Biochemist: The target is a DUF2524 domain-containing protein from Bacillales, possibly just one domain of it: MEDCLEQCESVLSIAKEQYKEASQQEHYNNSEFVQSQLLLESAYNDLEKLNHYANEEQKEQLQRMKIQLHQMRHDMISLRH

The starting nanobody, numbered sequentially along its chain, is: QVQLQESGGGLVQAGGSLRLSCAASGGTSRIFDMAWFRQAPGKAREFAAGIILRIDRTDYEDSVKGRFTISRDNAKNTMYLQMNSLKPEDTAVYYCAATRKVLLELRRILEAADYWGKGTQVTVSS

Structure prediction before any mutation:
């Protein structure tokens, strides 16, 4: 549980950086942008798998992280390049 | 704690092949990226090959592309480096490295690695 959430935070951090660089045209790398999108999708799928084994408190933690990953994915898709 | 153990090094004639293994133990679910680095005598440690485990994306140093192939066995928590068409220039100590951080540029594992193995010697005779 904790290891998965820690990895999701790292993926989210990388995606935020790629979003910032792309939106500001600073150090933009299309390959890295796409890789961060793939990482977001993979991280979301891991959270879905954990939901089957989570207690009520853990489900709240998972849901909060899922919302952040969804929002980041939506923001990146909406950023047209 | 995560421990990395390299094996598979040895002496081989030029043109030969070796397969290195990096076995990970001790909480391997925390590992996100892994890489092989090598250090020839009197030289700086340099990137050879790496992988982003979650998305199975690999990268290679130009001098080894087409000759080296990284692979893994998730059930054994082991990463492999298949080295073909070996040259005397490939002689070095090969190190396995791993990080808990996501790094899109795998060469940066040199500075950011959380775990290193002790290394395995590869010697390629002419």
């Amino acid at each position: 549980m904790e290891d998965c959430l820690e990895q999701c935070e790292s993926v989210l951090s990388i995606a935020k950086e790629q979003y910032k660089e792309a939106s500001q045209q600073e150090h933009y790398n299309n390959s890295e942008f796409v890789q961060s999108q793939l990482l977001l999708e993979s991280a979301y799928n891991d959270l879905e798998k954990l939901n089957h084994y989570a207690n009520e408190e853990q489900k709240e933690q998972l849901q909060r992280m899922k919302i952040q990953l969804h929002q980041m994915r939506h923001d990146m898709i909406s950023l047209r390049h | 704690q995560v421990q990395l153990q390299e094996s598979g090094g040895g002496l081989v004639q030029a043109g030969g092949s070796l397969r290195l293994s990096c076995a990970a133990s001790g909480g391997t679910s925390r590992i996100f990226d892994m890489a092989w680095f090598r250090q020839a005598p009197g030289k700086a440690r340099e990137f050879a090959a790496g992988i982003i485990l979650r998305i199975d994306r690999t990268d290679y140093e130009d001098s080894v592309k087409g000759r080296f192939t990284i692979s893994r066995d998730n059930a054994k928590n082991t990463m492999y480096l298949q080295m073909n068409s070996l040259k005397p220039e490939d002689t070095a100590v090969y190190y396995c490295a791993a990080t808990r951080k996501v790094l899109l540029e795998l060469r940066r594992i040199l500075e950011a690695a959380d775990y290193w193995g002790k290394g395995t010697q590869v010697t390629v005779s002419s």

Where do they meet?

Structural biologist: On a helical surface of the target. CDR1 lies near its Asp3 and Gln7, CDR2 along Gln35 to Asp46, and CDR3 across Glu6 to Gln18 and Glu32. All structures and binding outcomes here are computed, not measured.

Biochemist: Should I worry that Ile52 to Met with Ile55 to Val, in CDR2, might wreck binding?

Structural biologist: Yes, it's predicted to worsen. Ile52 only grazes the target, but Ile55 packs against its Gln35, Leu38 and Leu39. Smaller valine may cover those leucines poorly, though the mutant has no reliable pose to check. The starting design remains the current lead.

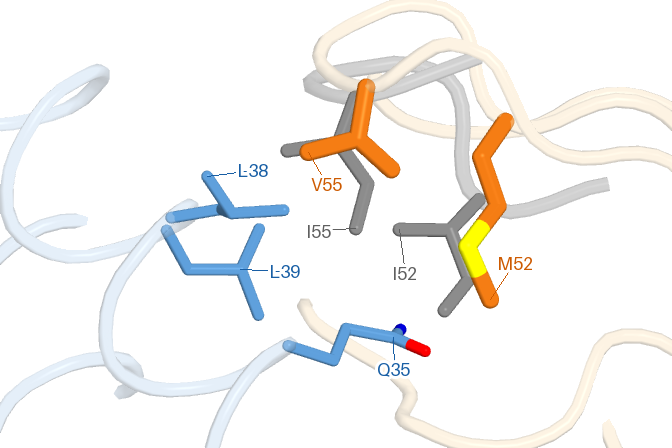
Ile55 to Val and Ile52 to Met near target Gln35, Leu38 and Leu39, with old side chains gray, new ones orange and target residues blue. The close-ups each come from a single predicted structure, whose polar contacts are dashed; some don't hold up in repeat predictions, and the text doesn't count them.

Biochemist: Is binding worse or better with Ile55 to Tyr and Arg57 to Leu?

Structural biologist: Predicted worse, again without a trustworthy pose. Arg57 merely brushes target Gln35, so I suspect tyrosine's bulk fits Ile55's spot badly.

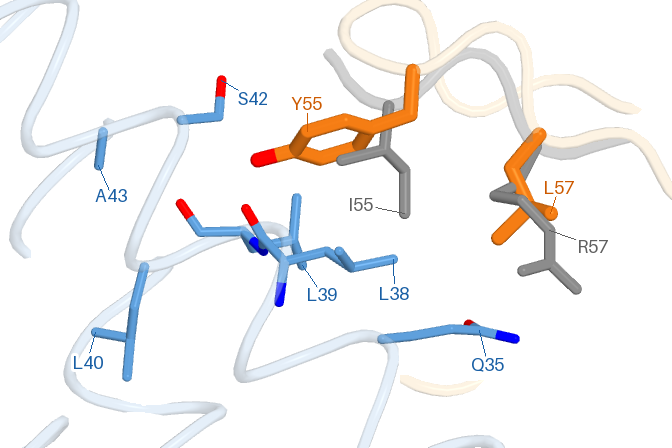
Ile55 to Tyr and Arg57 to Leu, overlaid on the earlier pose near target Gln35, Leu38 and Leu39.

Biochemist: Does Ile52 to Met with Leu104 to Asp improve binding?

Structural biologist: No, it's expected to weaken it, and the pose is uncertain. Leu104, in CDR3, rests on target Ile14, Gln18 and Glu32. Aspartate would put negative charge beside a hydrophobe and an acid.

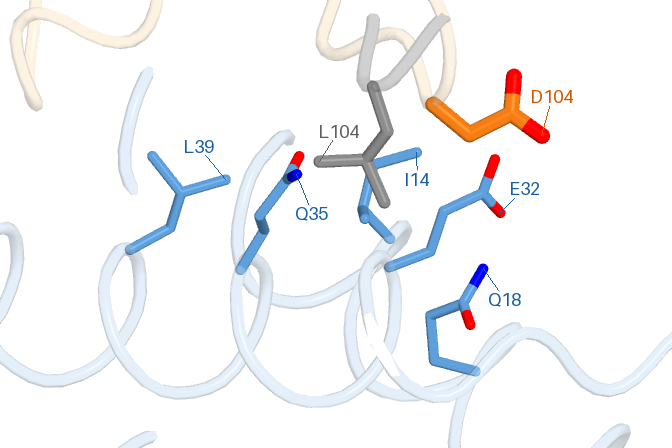
Leu104 to Asp, overlaid on the earlier pose near target Ile14, Gln18 and Glu32.

Biochemist: Would the nanobody bind better or worse after Phe32 to Thr and Ile55 to Lys?

Structural biologist: Worse, the prediction says, with no dependable pose. Phe32, in CDR1, packs on target Gln7, Val11 and Leu39. Threonine offers less surface, while lysine brings charge to the target's leucines.

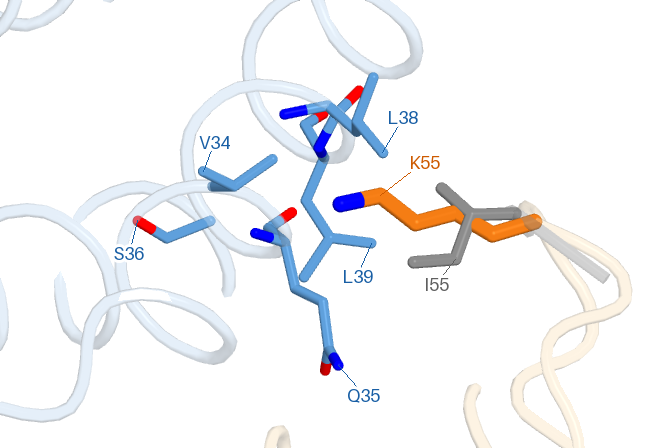
Ile55 to Lys, overlaid on the earlier pose near target Gln35, Leu38 and Leu39.

Biochemist: Briefly, Ser29 to Gly with Ile55 to Pro?

Structural biologist: Predicted to impair binding. Glycine lacks the hydroxyl that hydrogen-bonds to target Asp3, and proline could distort CDR2, but no convincing pose emerges to tell.

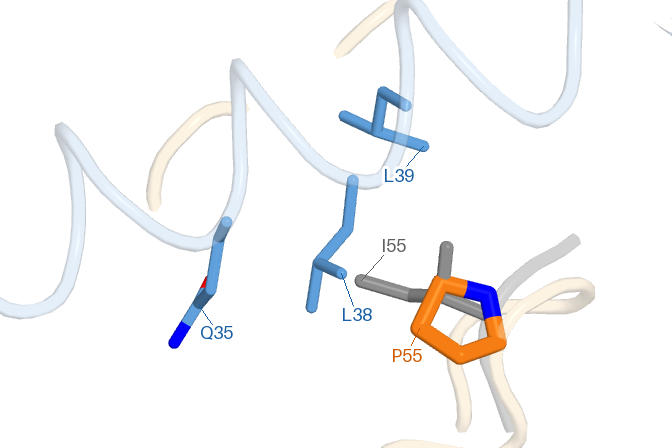
Ile55 to Pro, overlaid on the earlier pose near target Gln35, Leu38 and Leu39.

Biochemist: Might Arg57 to Ser with Val102 to Pro damage binding?

Structural biologist: No, it's predicted to enhance it. Ser57 hydrogen-bonds to target Gln35, which arginine hardly reached. Pro102 keeps valine's packing on target Ser10, Val11 and Ile14 but loses its backbone bond to Ser10. The nanobody's Arg100 gains a backbone bond to target Gln7, while Arg54 loses contact with target Leu39 and Ser42. Either substitution could be responsible, and both enter the current lead.

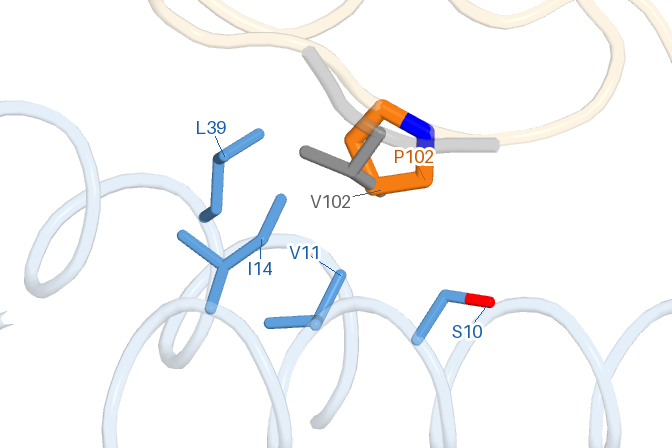
Val102 to Pro beside target Ser10, Val11, Ile14 and Leu39.

Biochemist: Worse or better with Ser29 to Tyr and Ile55 to Leu?

Structural biologist: Computed to be worse. Ser29 makes little contact in the current lead, whereas tyrosine bonds to target Asp3 and, through backbone, Gln7. Leu55 touches the same residues as isoleucine. Arg100 loses its bond to target Gln7, but the contacts don't clearly explain the decline.

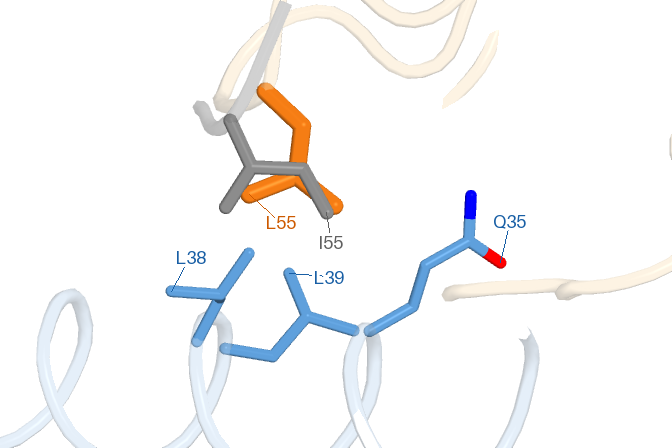
Ile55 to Leu beside target Gln35, Leu38 and Leu39.

Biochemist: Does Asp33 to Asn with Glu105 to Lys help?

Structural biologist: Yes, it's predicted to. Glu105 sits near the like charge of target Glu32, whereas lysine packs against it and forms a salt bridge. That probably drives the gain, since neither residue at 33 steadily touches the target, though CDR1 contacts also shift. Both substitutions join the current lead.

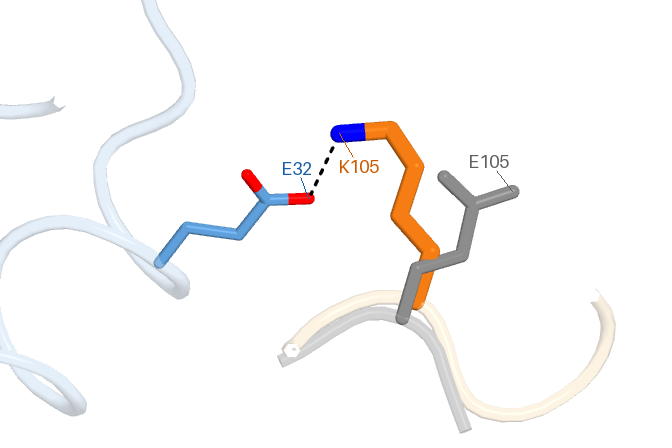
Glu105 to Lys beside target Glu32.

Biochemist: Would it bind better or worse after Phe32 to Ala and Pro102 to Phe?

Structural biologist: Better, by prediction. Ala32 gives up packing on target Ile14 and Leu39. But where proline touched target Ser10 and Ile14, Phe102 spans Gln7, Ser10, Val11 and Leu39 and restores the backbone bond to Ser10. The nanobody's Ile31 and Arg54 also gain bonds to target Gln7. Removing one ring may make room for the other. This mutant becomes the current lead.

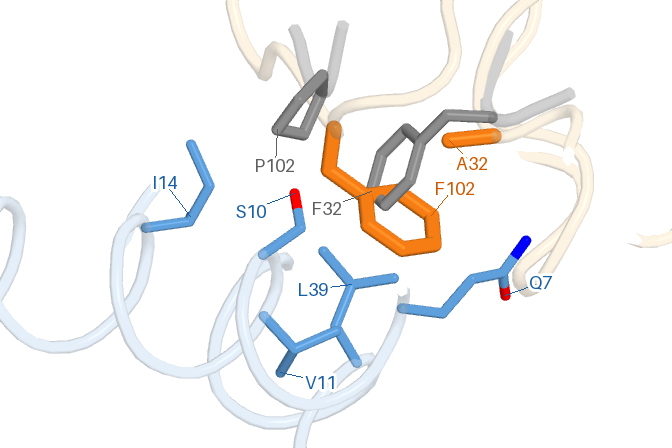
Pro102 to Phe and Phe32 to Ala among target Gln7, Ser10, Val11, Ile14 and Leu39.

Biochemist: In short, Ser29 to Glu with Ile55 to Met?

Structural biologist: A large predicted loss. Ser29 now bonds to target Asp3 and Gln7; glutamate loses those bonds and puts negative charge near Asp3. Met55 also loses isoleucine's packing on target Leu38.

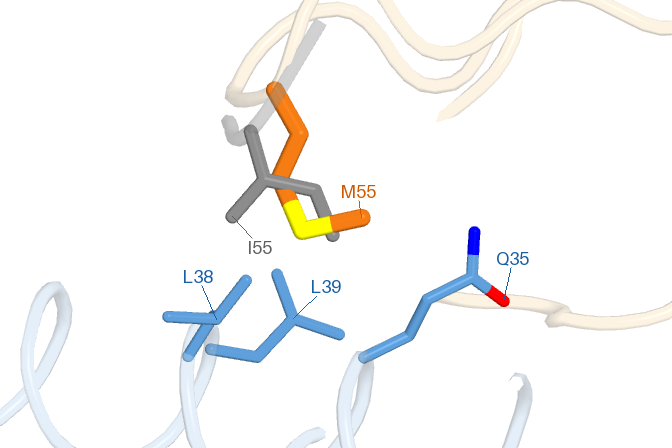
Ile55 to Met beside target Gln35, Leu38 and Leu39.

Biochemist: Should Arg54 to Tyr with Leu104 to Ile worry me?

Structural biologist: Yes, predicted binding falls sharply. Arg54 hydrogen-bonds to target Gln7 and Ser42 and forms a salt bridge with Asp46. Tyrosine still packs there and bonds to Asp46, but loses the charge pairing and the other bonds, and CDR1 contacts rearrange. Ile104 keeps leucine's partners, so I suspect position 54.

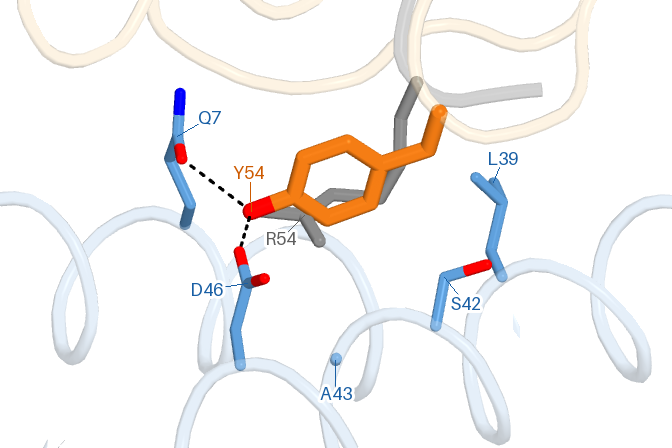
Arg54 to Tyr beside target Gln7, Leu39, Ser42 and Asp46.

Biochemist: Is binding worse or better with Ile52 to Val and Ile55 to Val?

Structural biologist: Much worse, as modelled. Position 52 stays marginal, while Val55 keeps the target's leucines but loses Gln35. That's a small change for such a drop, so the contacts may not tell the whole story.

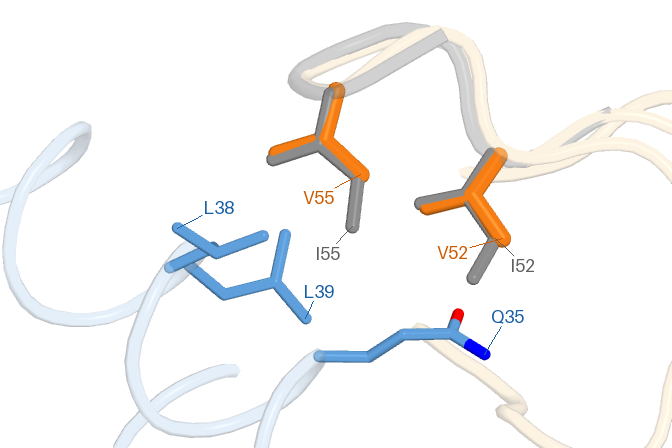
Ile55 to Val and Ile52 to Val near target Gln35, Leu38 and Leu39.

Biochemist: Does Arg30 to Leu with Phe102 to Trp improve things?

Structural biologist: No, predicted binding is far worse. Leu30 loses arginine's salt bridge to target Asp3. Trp102 reaches target Ile14 but stops packing on Gln7 and Ser10. The nanobody's Ser29, Ile31 and Arg54 lose hydrogen bonds too, so the larger ring may unsettle its neighbours.

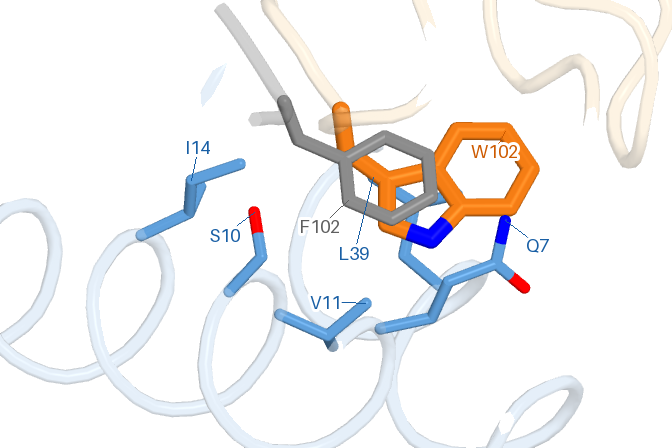
Phe102 to Trp among target Gln7, Ser10, Val11, Ile14 and Leu39.

Biochemist: Better or worse after Arg30 to Thr and Arg100 to Lys?

Structural biologist: Neither; predicted binding is similar, and the current lead stays. Thr30 still packs on target Asp3, but the salt bridges to target Asp3 and Glu6 disappear. They seem dispensable, which points toward tryptophan as the previous mutant's problem.

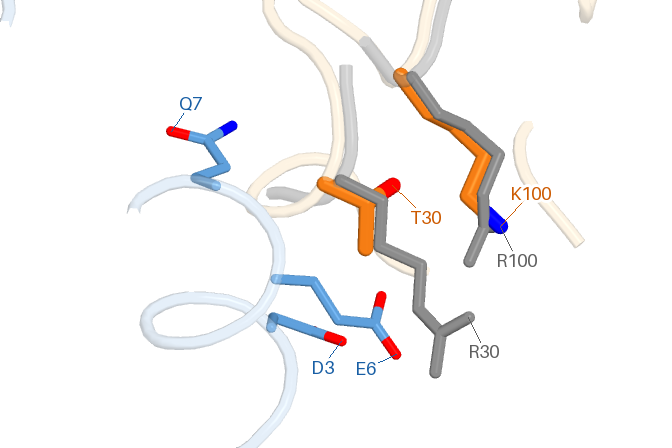
Arg30 to Thr and Arg100 to Lys near target Asp3, Glu6 and Gln7.

Biochemist: Briefly, Ile55 to Ser with Lys105 to Arg?

Structural biologist: Predicted to impair binding severely. Arg105 keeps the salt bridge to target Glu32 and adds one to Glu21. Ser55 bonds to target Gln35 but abandons Leu38 and Leu39, and that lost hydrophobic packing is the likelier cause.

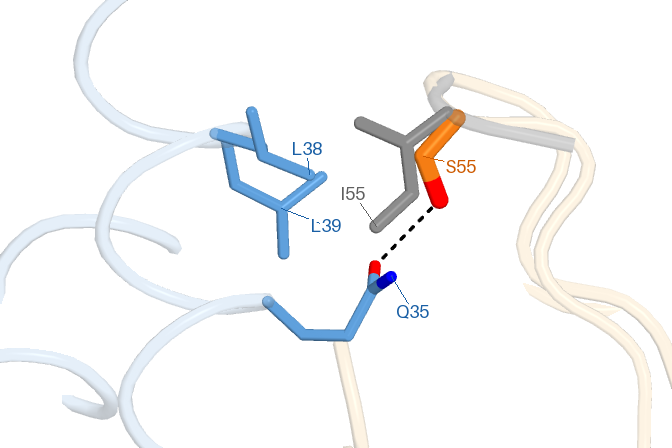
Ile55 to Ser beside target Gln35, Leu38 and Leu39.

Biochemist: Could Ser29 to Thr with Leu104 to Asn hurt binding?

Structural biologist: Yes, badly, according to the prediction. Thr29 loses serine's bonds to target Asp3 and Gln7. Polar Asn104 keeps target Ile14 but no longer packs on Gln18 or Glu32. Both ends of the interface appear to loosen.

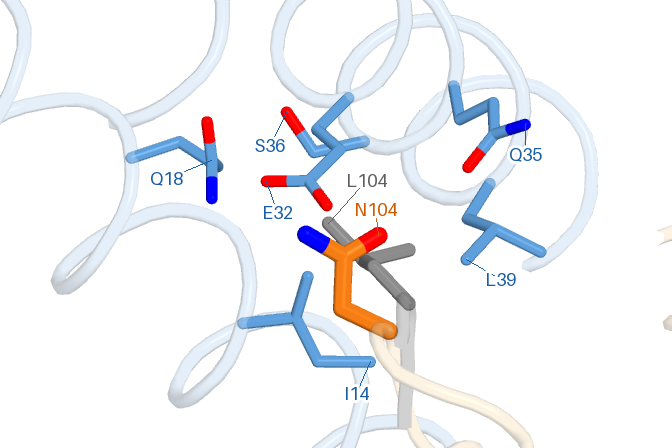
Leu104 to Asn near target Ile14, Gln18 and Glu32.

Biochemist: Worse or better with Ser29 to Asn and Leu104 to Asn?

Structural biologist: Predicted far worse. Asn29 makes no lasting contact, and Asn104 again loses target Gln18 and Glu32. Its new hydrogen bond to target Glu17 apparently can't compensate.

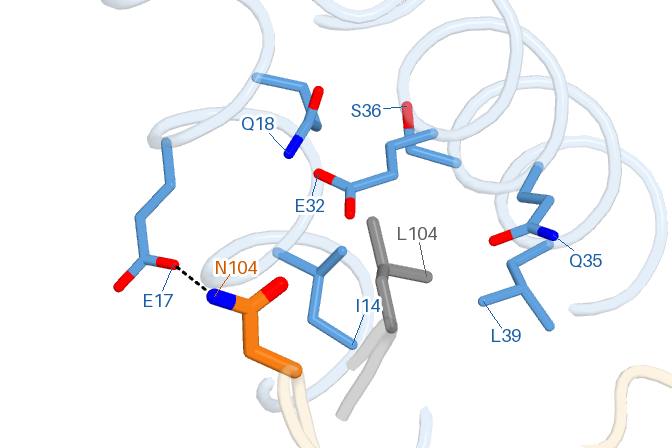
Leu104 to Asn near target Ile14, Glu17, Gln18 and Glu32.

Biochemist: Which design comes out best?

Structural biologist: The current lead, carrying Phe32 to Ala, Asp33 to Asn, Arg57 to Ser, Val102 to Phe and Glu105 to Lys. It's predicted to bind far better than the start, with moderate confidence in its interface: QVQLQESGGGLVQAGGSLRLSCAASGGTSRIANMAWFRQAPGKAREFAAGIILRIDSTDYEDSVKGRFTISRDNAKNTMYLQMNSLKPEDTAVYYCAATRKFLLKLRRILEAADYWGKGTQVTVSS

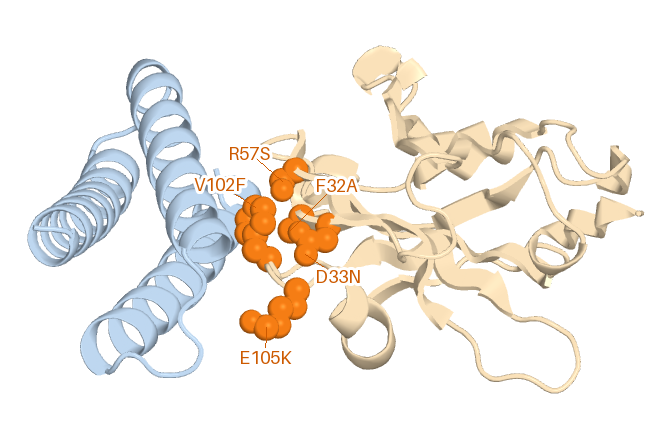
The final complex, with the target pale blue, the nanobody pale orange and side chains that differ from the start as orange spheres.

Biochemist: So what does this target want from a binder?

Structural biologist: Substitutions came in pairs, so individual roles are inferred. The predictions favor a hydrophobic centre: Ile55 on target Leu38 and Leu39, Phe102 on target Val11 and Leu39 alongside a small Ala32, and Leu104 on target Ile14. Around it, they favor positive Arg54 and Lys105 facing target Asp46 and Glu32, and small hydrogen-bonding Ser29 and Ser57 facing target Asp3 and Gln35. The salt bridges from Arg30 and Arg100 look optional.

They disfavor negative charge near the target's acids, polar residues at 104, tryptophan at 102 and tyrosine at 54. Every mutant replacing Ser29 or Ile55 fares worse, even with a similar side chain, so the predictions favor leaving both alone.